The binder in this study covered a patch where two loops and their adjoining strands lie side by side on CopC, a periplasmic copper homeostasis protein from Pseudomonas. The binder itself was a 75-residue minibinder with two helices.

Target sequence: MKLSTALCFVFASTVSSLTWAHAHLQAPSPAEGSTVAAPAELRLTFTEGVEPAFSEVTLTDSTGNSTKAQVHRADNDTAVLVATPAAPLHAGSWTVHWKVVSVDTHRSEGQYTFNVK

Starting binder sequence: SLYAERQALRDTLATLDRKEPIFVQEIREAGARAGGKDPAKTARQIRDLRKLFRDFRQKVLRKLATVERLIAAAQ

A model of the two together, with the target as the first chain:
């Protein structure tokens, strides 16, 4: 009669749940709270890639008037959304509202403010 | 959680369903403003836009099907 086999403990599976990450705004240009000459474009850097076709950027001035910007992906970086205002930005405070769909298929949204001199 | 992921994917589908007809209408209006001079271009733009939405919608639906199978397996 031969050998009992030693009991093997079941490997604990690493429960690295796939992070269902939402894209978060990591860095805007112009920076939040900055005062700059009217930019020709805004650059929004996210924590992951975004899909410009399914994303929106809206610019609201200090009187509450809102306009949509045209959005596209920056060359060579899927995490950078470029927003081109429909018209030159006049002096004052501007709120940037962003709604994005990540390449990982999740929606997220937020806002920040900057100033035009 | 799996239930939160299912809801997030459903929310993305709702966003796609809302935006597609808006973009199609914008393409039609741009063609009309050009006087209808190139209707084949307008048709190609609409076809290409619908393909873009269809391809991404399929990606979302495949993920949703996986999540639903995992929910069912956990019951």
């Amino acid at each position: 009669m031969k050998l009992s086999t030693a009991l093997c403990f079941v490997f604990a599976s690493t429960v690295s749940s796939l992070t269902w990450a939402h894209a978060h705004l990591q860095a805007p240009s112009p920076a939040e709270g900055s005062t700059v000459a009217a930019p020709a474009e805004l650059r929004l850097t996210f924590t992951e890639g975004v899909e410009p076709a399914f994303s929106e950027v809206t610019l609201t001035d200090s009187t509450g008037n809102s306009t949509k910007a045209q959005v596209h992906r920056a060359d060579n970086d899927t995490a950078v959304l470029v927003a081109t205002p429909a018209a030159p930005l006049h002096a004052g405070s501007w709120t940037v509202h962003w709604k994005v769909v990540s390449v990982d298929t999740h929606r997220s949204e937020g806002q920040y403010t900057f100033n035009v001199k | 959680s799996l239930y939160a992921e299912r809801q997030a994917l459903r929310d993305t589908l709702a966003t796609l369903d809302r935006k597609e007809p808006i973009f199609v209408q914008e393409i039609r209006e741009a063609g009309a403003r050009a006087g209808g001079k190139d209707p084949a271009k307008t048709a190609r733009q609409i076809r290409d836009l619908r393909k873009l939405f269809r391809d991404f919608r399929q990606k979302v639906l495949r993920k949703l099907a996986t999540v639903e199978r995992l929910i069912a397996a956990a019951q």

One stretch of the patch ran from target Glu51 to Glu56, and the other from Val101 to Arg107. The binder's first helix reached from target Trp20 and His106 across to Ala53 and Phe54, while its second lay against both loops.

All structures and binding outcomes here were computational estimates, and none was measured. A script chose the substitutions, and each variant was built on and compared with the template, meaning the best design up to that point.

## Variant 1: p.Lys63Tyr

With p.Lys63Tyr in the second helix, predicted affinity was far lower. Binder Lys63 had formed a salt bridge with target Asp104, hydrogen-bonded to its backbone and rested against Thr105. The variant could not be placed reliably on the target, plausibly because tyrosine offers no positive charge to the aspartate.

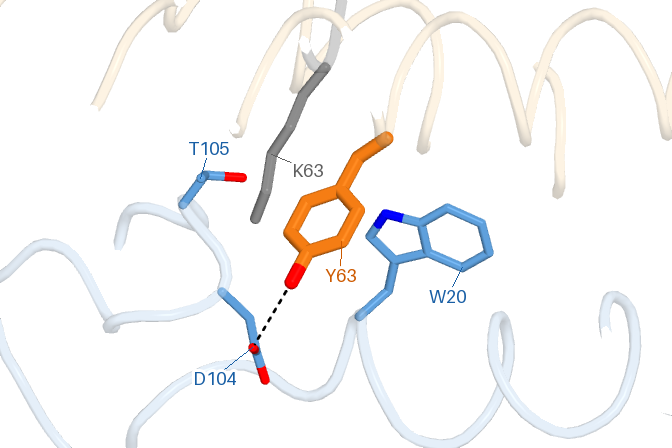
The p.Lys63Tyr substitution with target Trp20, Asp104 and Thr105, showing the old side chain in gray, the new one in orange and target residues in blue. In every panel, a dashed line is a polar contact in that particular model; the discussion ignores those that don't recur across predictions.

## Variant 2: p.Phe23Arg and p.Gly31Ala

The pair p.Phe23Arg and p.Gly31Ala ranked higher and became the template. Binder Phe23, in the first helix, had leaned on target Ala53. Arginine kept that contact and added a hydrogen bond to the Ala53 backbone. Position 31 had no lasting target contact either way, although alanine generally stabilizes helices better than glycine. Elsewhere, binder Leu52 gained contact with target Phe54, and binder Glu5 lost its hydrogen bond to target Trp20. Either substitution could have supplied the gain.

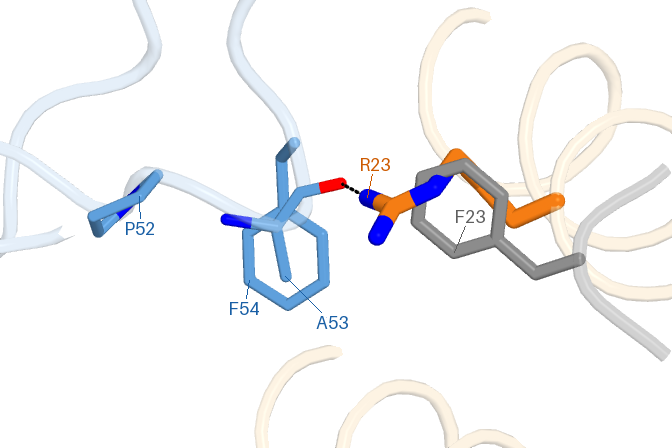
The p.Phe23Arg substitution beside target Pro52, Ala53 and Phe54.

## Variant 3: p.Phe56Glu

The substitution p.Phe56Glu was expected to hurt badly. From the second helix, binder Phe56 had spanned both loops, touching target Glu51, Phe54, Val101 and Thr105. With glutamate, no dependable binding arrangement emerged. A negative charge probably suited neither these largely nonpolar neighbors nor the acidic Glu51.

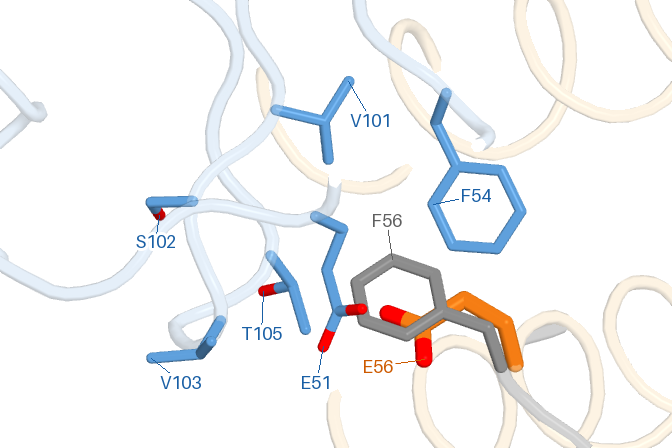
The p.Phe56Glu variant laid onto the earlier design's pose, with target Glu51, Phe54, Val101, Ser102, Val103 and Thr105.

## Variant 4: p.Glu5Thr and p.Leu16Pro

Combining p.Glu5Thr and p.Leu16Pro made predicted affinity much lower. Binder Glu5 had lain against target His106 and hydrogen-bonded to it, while binder Leu16 had contacted target Phe54. The variant's position on the target was uncertain. Threonine may have been too short to reach the histidine, and proline tends to disrupt a helix, but their effects could not be separated.

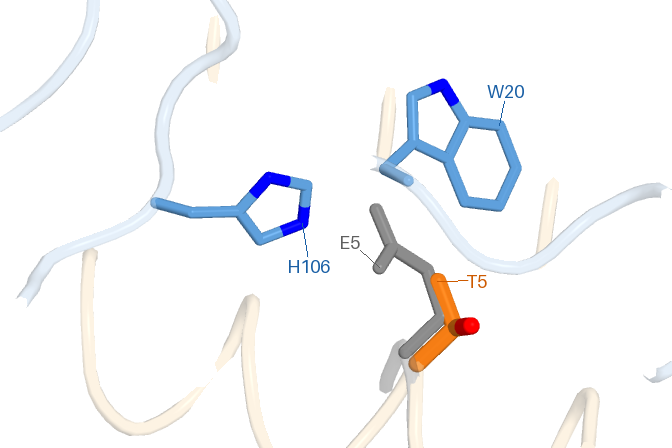
The p.Glu5Thr substitution near target Trp20 and His106, with the variant laid onto the earlier design's pose.

## Variant 5: p.Glu26Asp

Predicted affinity was higher with p.Glu26Asp, which was carried into the template. Binder Glu26, in the first helix, had only grazed target Lys68. Aspartate kept the negative charge on a shorter side chain and made no persistent target contact, so the contacts did not explain the improvement.

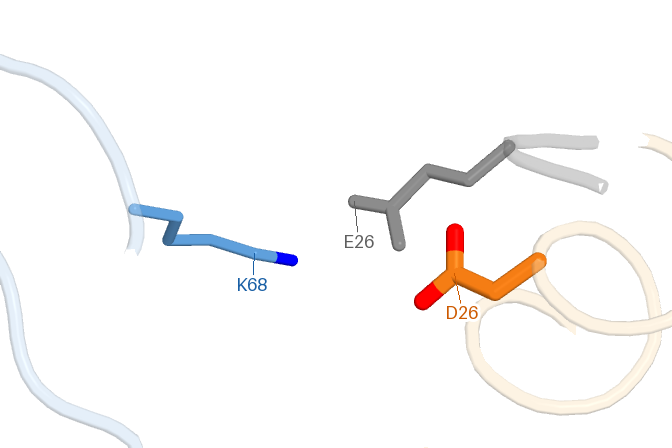
The p.Glu26Asp substitution with target Lys68.

## Variant 6: p.Leu2Pro

Introducing p.Leu2Pro left the ranking essentially unchanged, and the template stayed as it was. Neither residue engaged the target consistently. Proline is often tolerated at the very start of a helix, where its missing backbone amide hydrogen matters little.

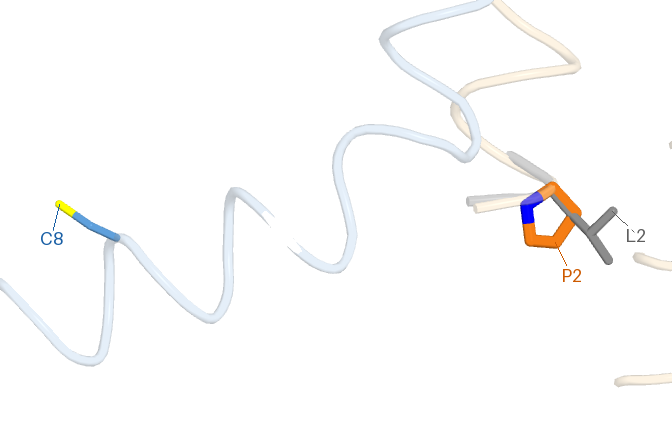
The p.Leu2Pro substitution with target Cys8.

## Variant 7: p.Leu2Met and p.Glu5Leu

Together, p.Leu2Met and p.Glu5Leu ranked far lower. Binder position 2 remained free of stable target contacts. At position 5, leucine gave up the glutamate's hydrogen bond and contact with target His106 and touched Trp20 instead. That exchange was the likelier cause, since position 2 had tolerated proline, though neither substitution was tested alone.

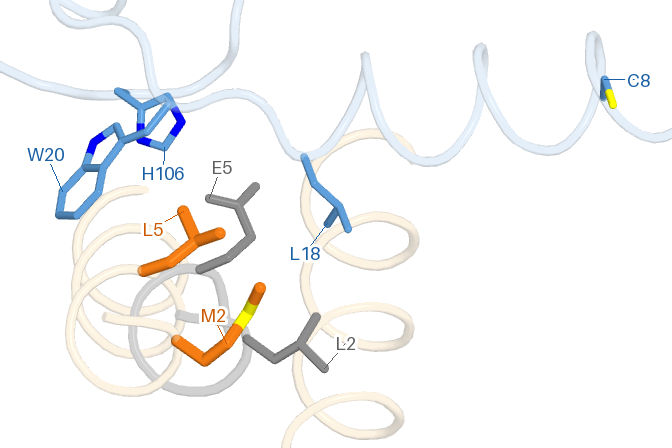
The p.Glu5Leu and p.Leu2Met substitutions with target Cys8, Leu18, Trp20 and His106.

## Variant 8: p.Asp26Ser

For p.Asp26Ser, predicted affinity was sharply lower. Neither aspartate nor serine held a contact with the target, leaving no direct explanation. Both acidic residues tried at binder position 26 outranked serine, so the charge may have mattered at a distance or within the binder.

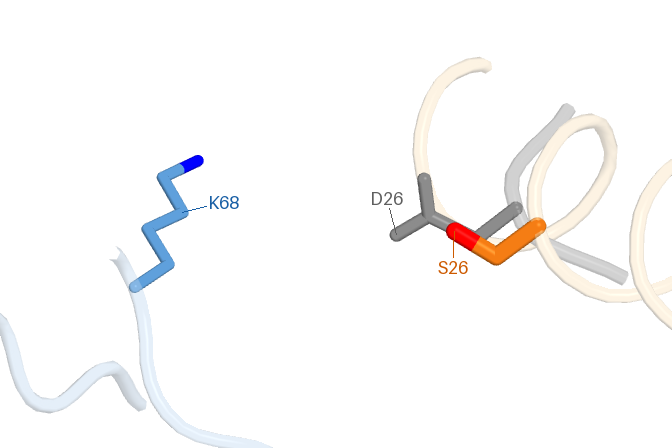
The p.Asp26Ser substitution with target Lys68.

## Variant 9: p.Thr15Asp and p.Phe56Val

The combination of p.Thr15Asp and p.Phe56Val was expected to hurt greatly. Binder Thr15 had hydrogen-bonded to target Arg107, and binder Phe56 had bridged the loops. No trustworthy complex was obtained. Aspartate could in principle pair with arginine, whereas valine was probably too small to replace the ring, but the loss could not be assigned to one substitution.

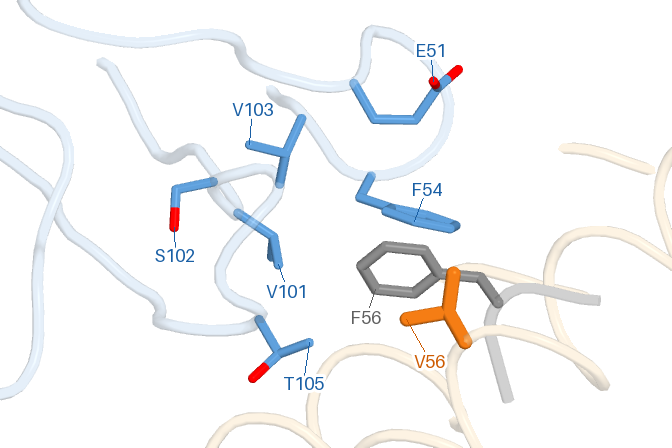
The p.Phe56Val substitution with target Glu51, Phe54, Val101, Ser102, Val103 and Thr105.

## Variant 10: p.Leu16Phe and p.Phe53Trp

A variant carrying p.Leu16Phe and p.Phe53Trp ranked much lower. Binder Leu16 and Phe53 had flanked target Phe54, one from each helix. Once both were enlarged, the model could not settle on a placement. One or both larger side chains may have crowded the target's ring or pushed the helices apart.

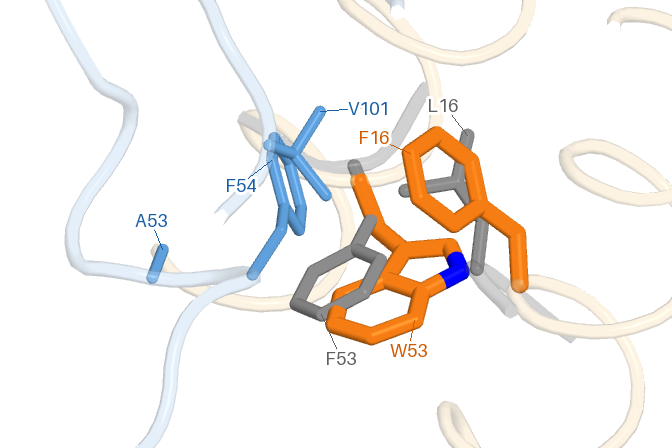
The p.Phe53Trp and p.Leu16Phe substitutions around target Ala53, Phe54 and Val101.

## Variant 11: p.Phe56Tyr

Predicted affinity was far lower with p.Phe56Tyr. The tyrosine retained binder Phe56's contacts with target Glu51, Phe54, Val101 and Thr105, and added hydrogen bonds to the backbone of Ser102 and Thr105. The contacts alone therefore did not explain the loss. Burying a hydroxyl may have cost more than those bonds returned, which, alongside the glutamate and valine variants, suggested a site suited to a large, wholly nonpolar side chain.

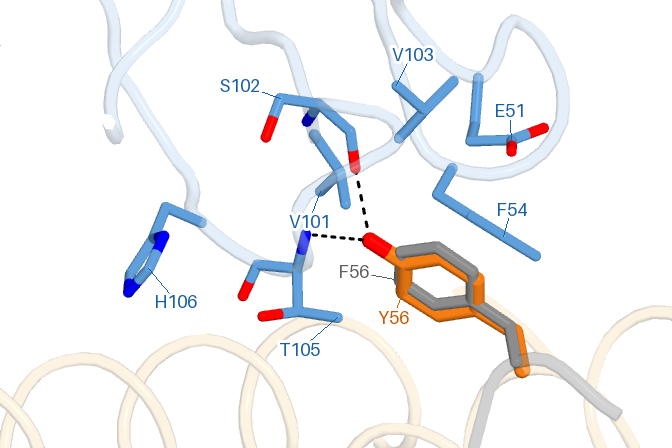
The p.Phe56Tyr substitution with target Glu51, Phe54, Val101, Ser102, Val103, Thr105 and His106.

## Variant 12: p.Ala74Lys

The substitution p.Ala74Lys made little difference to predicted affinity and was not kept. Binder position 74 sat at the end of the second helix, where neither alanine nor lysine had a regular target partner, so the added charge probably faced solvent.

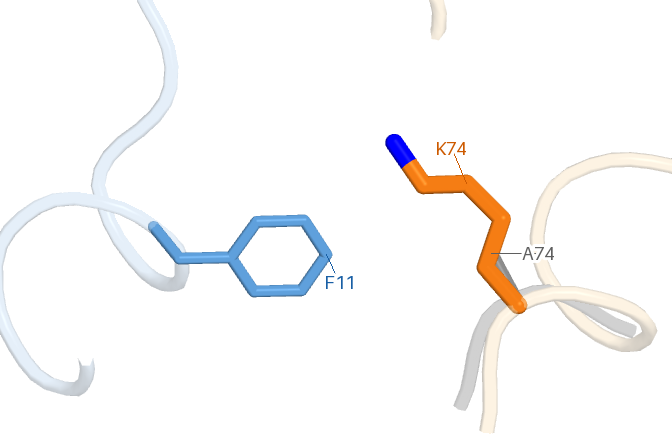
The p.Ala74Lys substitution with target Phe11, showing the old binder laid onto the new pose.

## Variant 13: p.Lys63Leu

With p.Lys63Leu, the design ranked far lower. In this template, binder Lys63 hydrogen-bonded to target Thr105 in addition to its salt bridge and backbone hydrogen bond with Asp104. Leucine still rested against Thr105 but lost all those polar interactions. Nonpolar contact alone appeared to be a poor replacement.

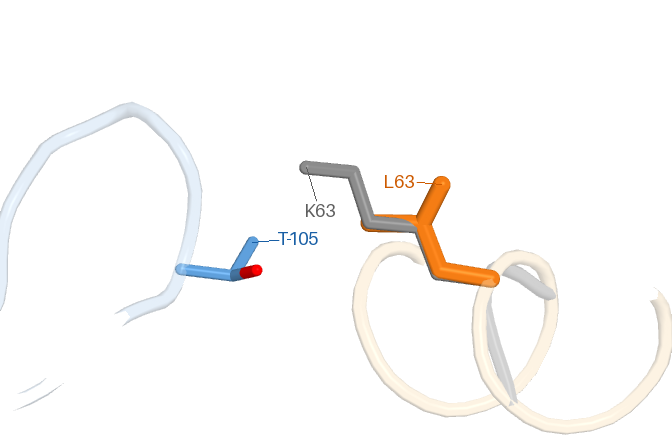
The p.Lys63Leu substitution beside target Thr105, with the old binder laid onto the new pose.

## Variant 14: p.Lys63Gln

The change p.Lys63Gln was expected to hurt severely. Glutamine preserved both the contact and the hydrogen bond with target Thr105, but lost the salt bridge and backbone hydrogen bond with Asp104. Tyrosine, leucine and glutamine all lack a positive charge, which pointed to the pairing with Asp104 as lysine's main contribution.

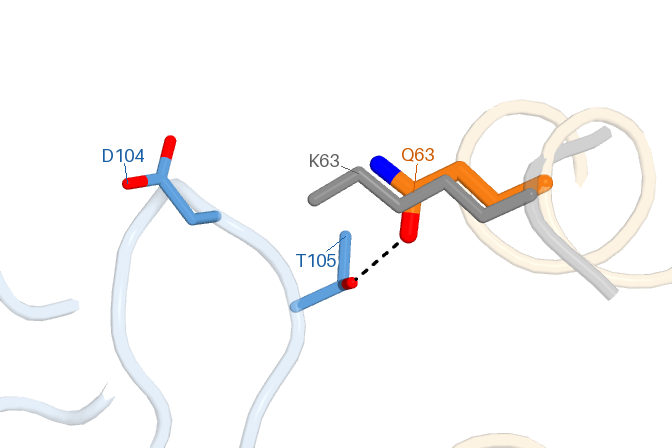
The p.Lys63Gln substitution beside target Asp104 and Thr105.

## Variant 15: p.Lys19Met

Predicted affinity was far higher with p.Lys19Met, and this variant became the template. Binder Lys19, in the first helix, had lain against target Phe54 and formed a salt bridge with Glu56. Methionine gave up that bridge but touched both residues.

Meanwhile, binder Arg18 regained the salt bridge to target Glu56 that it had in the starting design, binder Arg23 added a hydrogen bond to the backbone of target Ser55, and binder Phe53 reached target Ala53. A flexible, nonpolar side chain probably suited the Phe54 ring better, while Arg18 supplied the charge.

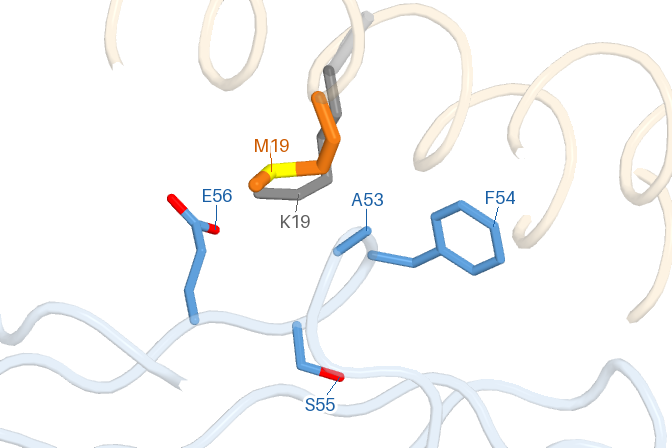
The p.Lys19Met substitution with target Ala53, Phe54, Ser55 and Glu56.

## Variant 16: p.Leu16Lys and p.Arg23Leu

Pairing p.Leu16Lys with p.Arg23Leu ranked much lower. Binder Leu16 had contacted target Phe54, while binder Arg23 had touched target Ala53 and hydrogen-bonded to the backbone of Ala53 and Ser55. The variant yielded no convincing complex. Lysine put a charge into a nonpolar cluster, and a leucine side chain cannot donate hydrogen bonds, so either could have been responsible.

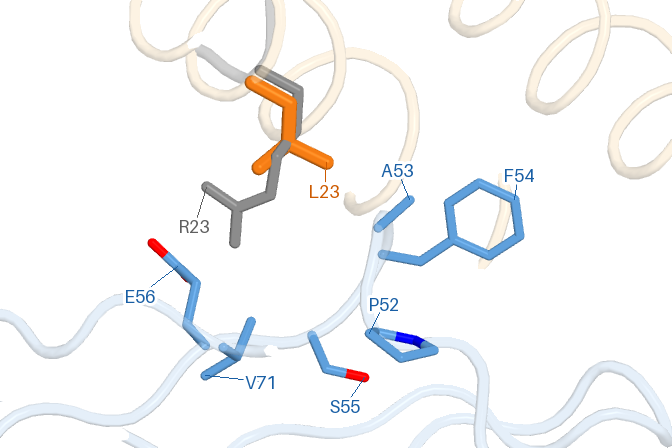
The p.Arg23Leu substitution near target Pro52, Ala53, Phe54, Ser55, Glu56 and Val71, with the variant laid onto the earlier design's pose.

## What the predictions favored

The best design overall was variant 15, carrying p.Lys19Met, p.Phe23Arg, p.Glu26Asp and p.Gly31Ala. It ranked far higher than the start, and its interface was predicted with confidence.

Final binder sequence: SLYAERQALRDTLATLDRMEPIRVQDIREAAARAGGKDPAKTARQIRDLRKLFRDFRQKVLRKLATVERLIAAAQ

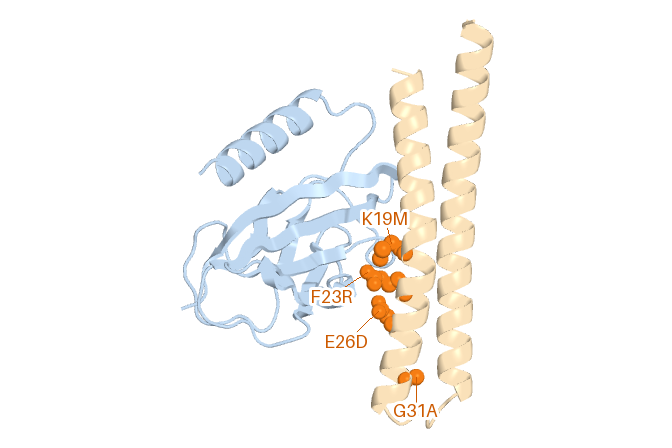
The whole final complex, with the target in pale blue, the binder in pale orange and side chains that differ from the start as orange spheres.

The predictions favored a nonpolar cluster around target Phe54, built from binder Leu16, Met19, Leu52, Phe53 and Phe56. Position 56 did best as phenylalanine spanning both loops, and position 19 did better as methionine than as lysine. On the target's Val103 to Thr105 loop, they favored a positive charge at binder position 63 facing Asp104, accompanied by backbone hydrogen bonds from binder Thr12 and Lys59.

Around the rim, the best model used polar side chains, with binder Arg18 meeting target Glu56, Arg23 meeting the backbone of Ala53 and Ser55, and Glu5 meeting His106. Aspartate was preferred at binder position 26 for reasons the contacts did not reveal, while positions 2 and 74 each tolerated a change.

The predictions argued against a neutral residue at binder position 63, a charge or hydroxyl at 56, and serine at 26. Less firmly, because the evidence came from paired substitutions, they also argued against shrinking Phe56, replacing Glu5 or Arg23, and putting proline, charge or extra bulk into the cluster around target Phe54.